The surface we're covering is a largely hydrophobic patch of helices and loops on a DUF4375 domain-containing protein from Aquimarina, and our binder is a 90-residue minibinder. All structures and binding effects here are model predictions, so experiments might show something different.

Here is the target: MRVFGSLLLMIMIMTHNLYAQDMEAIREGFKNASSSELKSDSFLELTERAYQETKTPLMQGYYGVALAVNASFANNIFSKIGDFNKGKKQIDKAISKAKDNIELRMIRLSVQANAPKIAGYYKNIDEDKSFLLSHIDKVEDKELKQFIKGFMENTDVF

And here is the starting binder: SEKEKLKKIVKKMIKYLENDEDDLKELFEEVLEEDDDDDDDDDDEDEEFEDFLDFYDLVKKVYKKTGNPDDVVEALEEFLEFFDNFFDRL

The predicted pose of the binder on its target:
């Protein structure tokens, strides 16, 4: 009986985490977040909730890029710069916790490769580019591999 | 118009920098009254002021490097263009 109670709790925790990490929805949201304020707000809500529920570095990285994207829709230049800085802090913290995560390296590169140098967020472009090039063929997850290859084809640092 | 707003804000900040003015809260209030950003009612005053300080630090950094107010405005316009174009690539 006591093993049954622990197993049920483990199943409930695993199911909650898998639902909160619906990666297809998050990756699709990432690709579309910039197309409107509504989509940007939805992506920010999705990734903030996913991060709060899982506490994983990957969800922290997606929350960070969601903040950076949403900054473009802020009402004034102060909020744009402030929200962008919040986003880059979350991305950098996420990578410090999971340095070998190729999806996190892609996230940081997506922001750094497009940011002007005045934003102060460009120092890892060569590092992350090299990481993606050397590790992409080792990715076993077919959907992740195609997602990252799509990013690499659309990013002009490659 | 957004370019003209940016120029006005940058000129005020540089004037504060050149005069060693230290009342940044007063500068913040002056900048808010010059345009329509007084509609930030979903943020508390401390968060808005922290965003202002981040922007002020950016202006200060660029001005110390270039010594030219027009270069500061140009750099910030490049930053604004980044927001407009960044997400076409995601």
């Amino acid at each position: 009986m006591r093993v049954f109670g622990s197993l049920l709790l483990m199943i409930m925790i695993m199911t909650h985490n898998l639902y909160a990490q619906d990666m297809e929805a998050i990756r699709e949201g990432f690709k579309n977040a910039s197309s409107s304020e509504l989509k940007s707000d939805s992506f920010l809500e999705l990734t903030e909730r996913a991060y709060q529920e899982t506490k994983t570095p990957l969800m922290q990285g997606y929350y960070g890029v969601a903040l950076a994207v949403n900054a473009s829709f802020a009402n004034n230049i102060f909020s744009k710069i402030g929200d962008f800085n919040k986003g880059k802090k979350q991305i950098d913290k996420a990578i410090s916790k999971a340095k070998d995560n190729i999806e996190l390296r892609m996230i940081r590169l997506s922001v750094q490769a497009n940011a002007p140098k005045i934003a102060g967020y460009y120092k890892n472009i060569d590092e992350d580019k090299s990481f993606l090039l050397s590790h992409i063929d080792k990715v076993e997850d077919k959907e992740l591999k195609q997602f990252i290859k799509g990013f690499m084809e659309n990013t002009d640092v490659f | 118009s957004e370019k003209e707003k940016l120029k006005k804000i940058v000129k005020k900040m540089i004037k504060y920098l050149e005069n060693d003015e230290d009342d940044l809260k007063e500068l913040f209030e002056e900048v808010l009254e010059e345009d329509d950003d007084d509609d930030d009612d979903d943020d508390d005053e401390d968060e808005e002021f922290e965003d202002f300080l981040d922007f002020y630090d950016l202006v200060k950094k660029v001005y110390k490097k270039t010594g030219n107010p027009d270069d500061v405005v140009e750099a910030l316009e490049e930053f604004l263009e980044f927001f407009d174009n960044f997400f076409d690539r995601l």

The binder's third helix lies against target F78 and I81, its fourth helix covers target F84, P116 and I118, and its tail runs past target V69 toward F30. Each mutant is made from, and compared with, the best design so far, which I'll call the current lead.

We begin with F82I, in the fourth helix, where the phenylalanine rests against target F84, N114, A115 and P116. For this binder, F82I is predicted to be about binding-neutral. Isoleucine keeps only P116, but binder D84 gains a salt bridge to target K80, which may compensate. We keep the starting design.

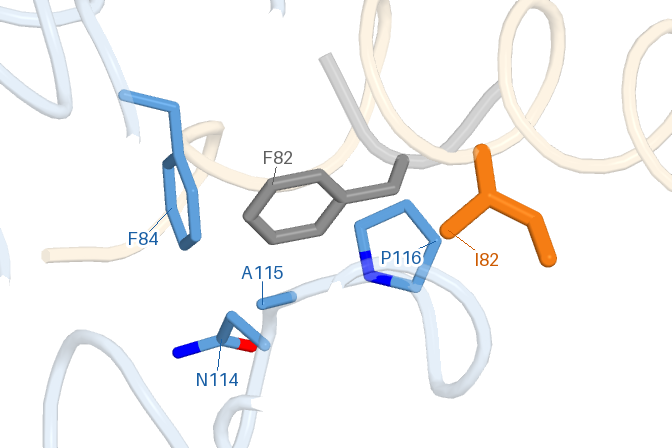
F82I beside target F84, N114, A115 and P116, with the old side chain gray, the new one orange and target residues blue. In every panel, a dashed line is a polar contact in that particular model; the text follows the consensus of the predictions, so the two can differ.

Next, R89Y replaces a tail arginine that forms a salt bridge with target D156. Basically, R89Y pushes predicted binding nowhere. The tyrosine lies against target F151 and N154, perhaps an even trade of charge pairing for packing, and the current lead stands.

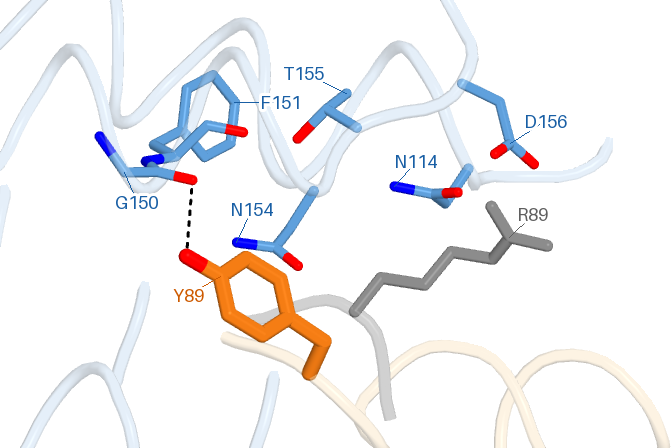
R89Y with target F151, N154 and D156.

F86G removes a tail ring that touches target V69 and N114. For the F86G variant, modelled binding to the target improves greatly. Glycine only grazes N114, while binder F83 gains a backbone hydrogen bond to target S72 and contact with I81. Losing bulk and gaining backbone freedom may let the neighbors settle better. This becomes the current lead.

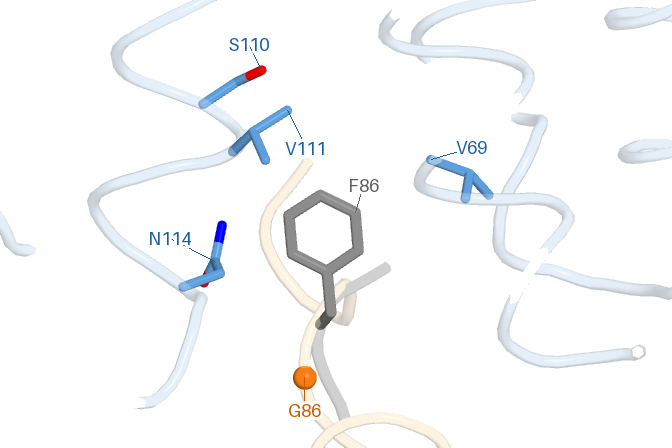
F86G with target V69, S110, V111 and N114.

Now take F83W. This fourth-helix phenylalanine sits among target A71, S72, K80, I81 and F84. Were the binder to take on F83W, the expected result would be a large loss of binding. No reliable bound arrangement emerges, so I can only suggest that tryptophan is too big for the space. We keep F83.

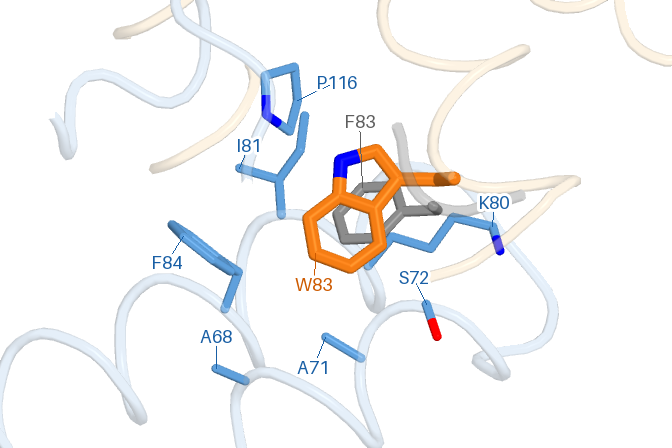
F83W amid target A71, S72, K80, I81 and F84.

In E77L+F79L+F87P, binder E77 has no lasting target partner, binder F79 touches target I81, F84, P116, I118 and A119, and binder F87 covers target A68, V69 and V111. The combination leaves us with about an equally good binder, by prediction, and isn't kept. Leucine holds part of its patch, and proline retains only a backbone hydrogen bond to target S34. New first-helix contacts with target I77 and F78 may offset the losses.

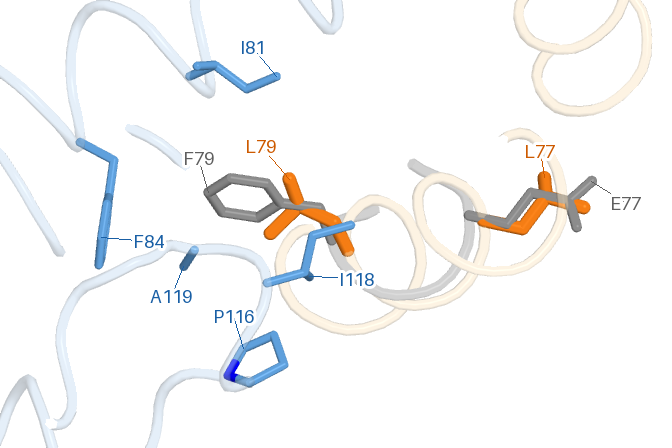
E77L+F79L with target I81, F84, P116, I118 and A119.

D51N takes us to the third helix. The aspartate touches target F78, hydrogen-bonds to S79 and pairs with K86, while sitting near the target's negatively charged D83. For this binder, D51N helps predicted binding. Asparagine keeps the hydrogen bond and adds contact with target G82, so relief from repulsion plausibly outweighs the lost salt bridge. The current lead is now D51N+F86G.

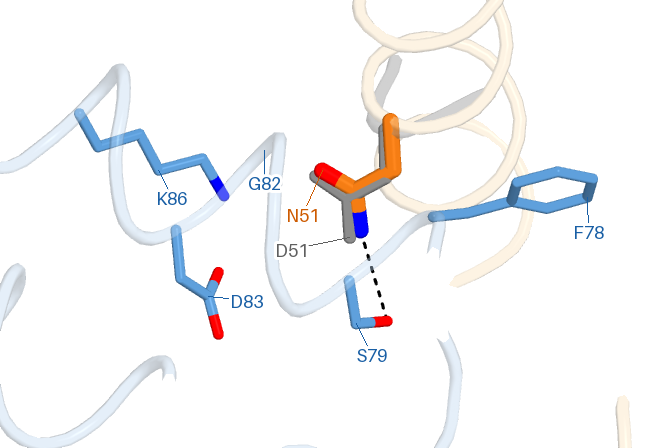
D51N with target F78, S79, G82, D83 and K86.

Back in the tail, F87A trims the ring lying on target A68, V69 and V111, at a residue whose backbone bonds to target S34. Basically, F87A pushes computed binding sharply downward, and we set it aside. Alanine merely brushes target S34 and S72, probably leaving hydrophobic surface uncovered with nothing gained in return.

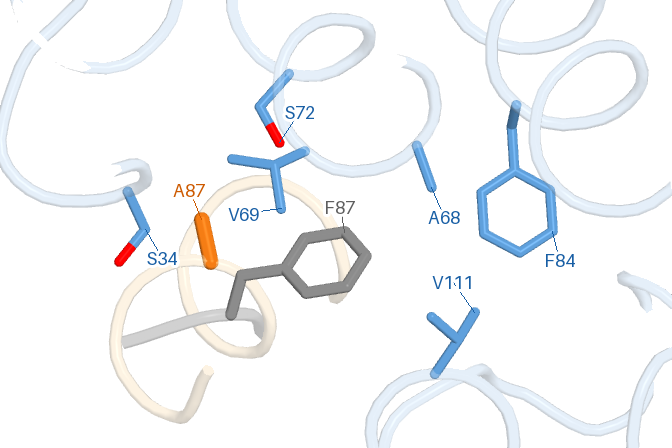
F87A with target S34, A68, V69, S72 and V111.

Consider L32I+F52A+F87A. Binder L32, in the second helix, has no regular target contact, binder F52 leans on target F78, and binder F87 covers the patch around target V69. For this variant, predicted binding deteriorates severely. The isoleucine reaches target F78, A52 scarcely meets it, and A87 keeps just the backbone bond to target S34. The missing ring at 87 could be enough to explain this, though the other mutations may contribute.

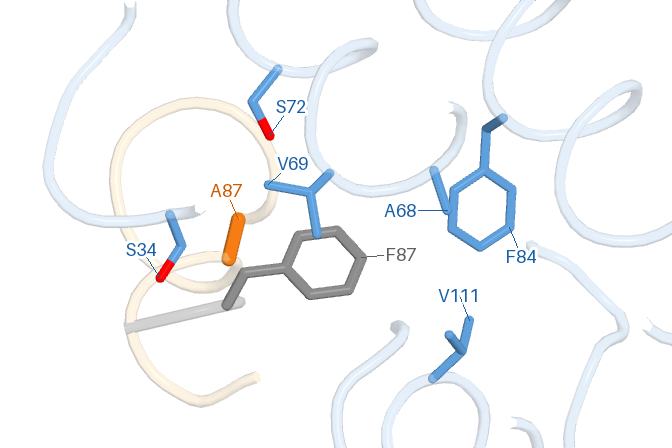
F87A in this mutant, with target S34, A68, V69 and V111.

What about R89I? In the current lead, this arginine only skims target N154. Were the binder to take on R89I, the modelled result would be a loss of binding. Isoleucine reaches target F30, V69 and S110 and makes a backbone hydrogen bond to N114. But binder F79 and F82 both lose target F84, and binder F83 loses its bond to target S72. The tail's gain seems to cost the fourth helix, and the current lead stays.

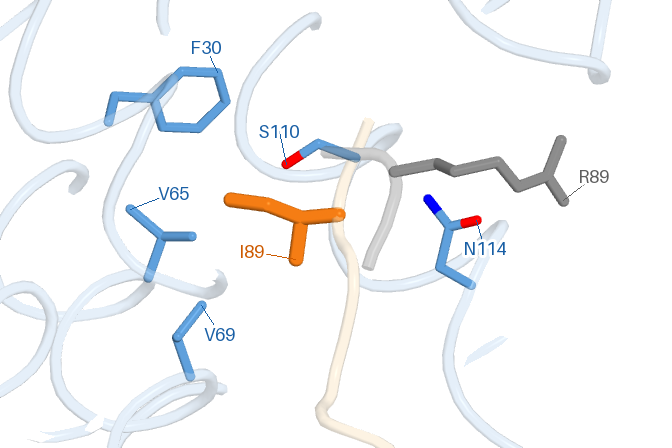
R89I with target F30, V69, S110 and N114, the old binder overlaid on the new pose.

I14V+E34I+F87K changes two residues without stable target contacts, in the first and second helices, plus the ring over target A68, V69 and V111. These mutations leave the binder a much weaker one in the prediction. Positions 14 and 34 still make no lasting contact, and lysine keeps only the backbone bond to target S34. A charged side chain is probably a poor substitute on that greasy patch, although it isn't tested alone.

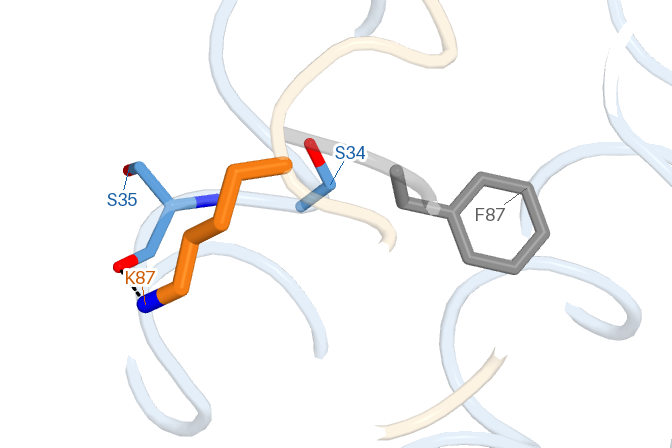
F87K with target S34 and S35, the old binder overlaid on the new pose.

Now F52A+F82W+R89I. Binder F52 touches target F78, binder F82 meets target F84 and N114 through P116, and binder R89 grazes target N154. For this binder, the combination is predicted to hinder binding. Tryptophan keeps the old partners and hydrogen-bonds to the backbone of target N114, alanine still reaches F78, and isoleucine finds F30, V69 and S110. Binder F83 again loses its bond to target S72, but the contacts don't clearly explain the decline.

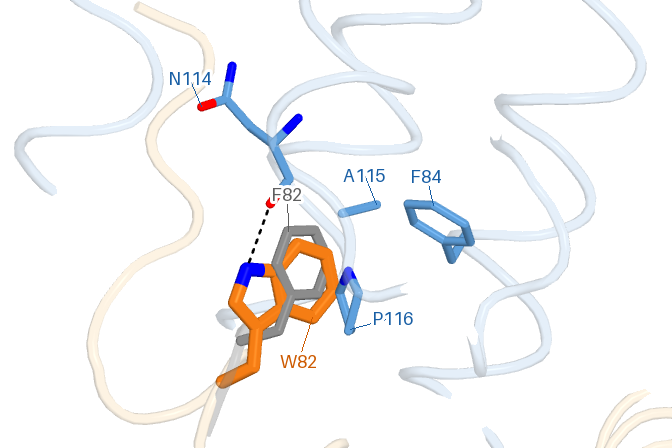
F82W with target F84, N114, A115 and P116.

E47N+G86P+L90E alters a third-helix glutamate paired with target K86 and close to D83, the glycine near target N114, and the terminal leucine on target F30. Basically, this set pushes expected binding far downward. Asparagine hardly reaches K86, proline meets target S72, and the new glutamate finds no steady partner. A stiffened tail and a lost hydrophobic contact are both plausible causes, and we can't separate them.

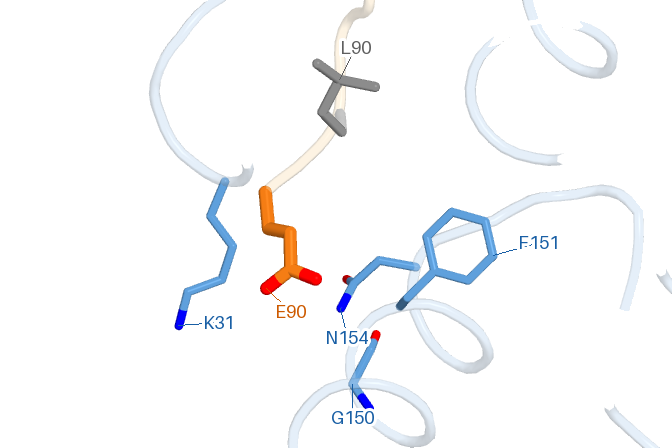
L90E with target K31, F151 and N154, the old binder overlaid on the new pose.

V31Q puts a polar side chain in the second helix, where valine touches target F78. For the V31Q variant, computed binding persists essentially unchanged. Glutamine makes only glancing contact with F78, suggesting that this bit of packing matters little. The current lead remains D51N+F86G.

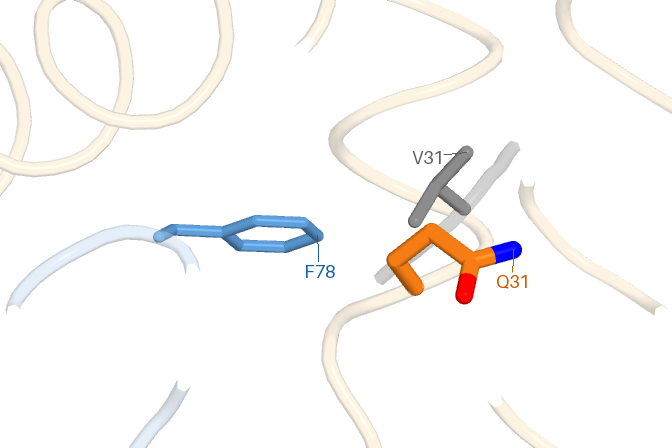
V31Q beside target F78.

E47N+F79Y+F83L changes the glutamate paired with target K86 and two fourth-helix rings, one spanning target I81, F84, P116, I118 and A119, the other target A71, S72, K80 and F84. Were the binder to take these on, we'd predict no real change in binding, so they aren't carried forward. Asparagine hydrogen-bonds to target K86, tyrosine keeps its partners except P116, and leucine meets K80, I81 and F84. Apparently enough hydrophobic coverage survives.

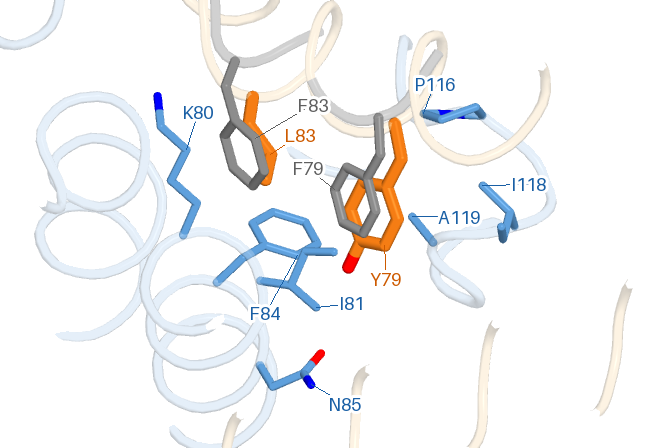
F79Y+F83L with target K80, I81, F84, I118 and A119.

In F82W+F87A+R89I, we replace the ring beside target F84 and N114 through P116, the ring over target A68, V69 and V111, and the arginine near target N154. Together, these leave the binder a stronger one, as modelled, and it becomes the current lead. Tryptophan hydrogen-bonds to the backbone of target N114. Alanine touches target V69 and makes backbone bonds to S34 and S72. Isoleucine covers target F30, V69, S110 and V111, with a backbone bond to N114.

Remember that F87A and R89I each lower predicted binding alone. My reading is that alanine vacates space and isoleucine takes over much of that surface, though the tryptophan's share isn't isolated.

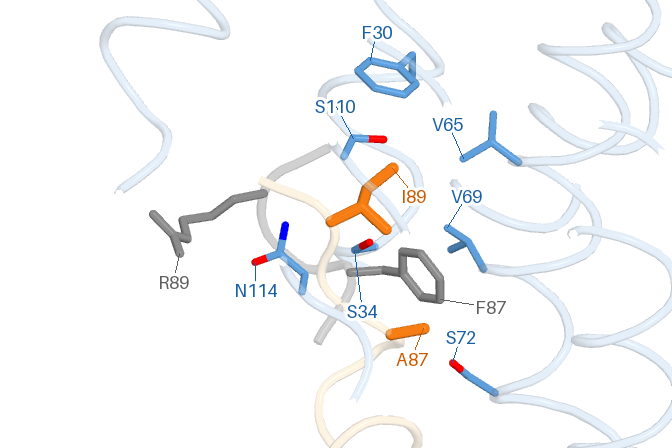
F87A+R89I with target F30, S34, V69, S72, S110 and N114, the old binder overlaid on the new pose.

D54S+L58F+L90V changes an aspartate hydrogen-bonded to target N85, a third-helix leucine on target I81 and I118, and the tail leucine on target F30, K31 and F151. For this binder, the set hinders predicted binding and isn't kept. Serine loses the hydrogen bond, phenylalanine keeps the same partners, and valine misses F151. Binder F79 also loses target P116 and I118. Shorter reach at 54 and 90, or crowding at 58, could be responsible.

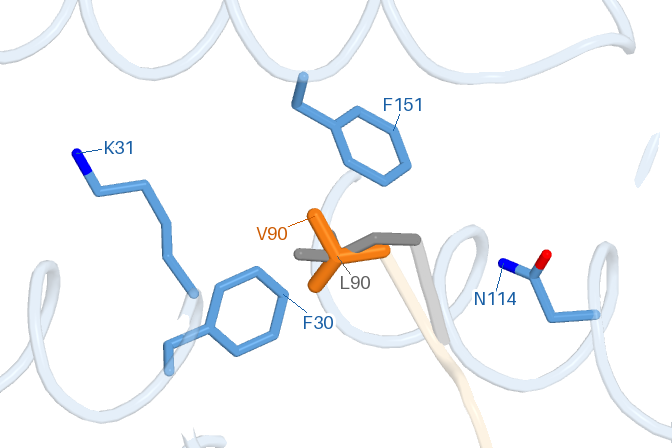
L90V with target F30, K31, N114 and F151.

So the best design overall is D51N+F82W+F86G+F87A+R89I, predicted to bind far better than the start, with a confidently modelled interface.

Here is its sequence: SEKEKLKKIVKKMIKYLENDEDDLKELFEEVLEEDDDDDDDDDDEDEEFENFLDFYDLVKKVYKKTGNPDDVVEALEEFLEWFDNGADIL

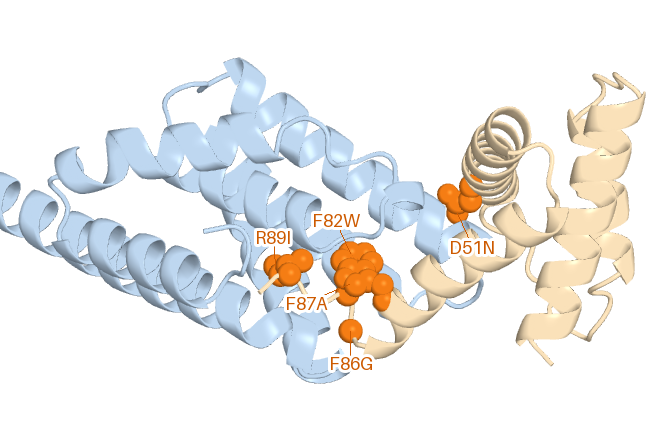
The final complex, with the target pale blue, the binder pale orange and side chains that differ from the start as orange spheres.

What does this target want from a binder? The predictions favor hydrophobic coverage of target I77, F78, I81, F84, P116 and I118, supplied here mainly by binder F55, L58, F79 and W82, with F83 alongside. Position 79 accepts leucine or tyrosine, and 83 accepts leucine, at least in the combinations tried. At binder position 51, near target D83, they favor a neutral hydrogen-bonding side chain over an acid.

In the binder's tail, they favor glycine at 86, leucine at 90, and a hydrophobic group over target V69 and V111. That can be phenylalanine at 87 or, better, isoleucine at 89 accompanied by alanine at 87 and tryptophan at 82. They disfavor tryptophan at 83, and either F87A or R89I alone. Charges at 87 or 90 and proline at 86 also look risky, though we see those only alongside other mutations. On this surface, the predictions favor choosing the tail's side chains together.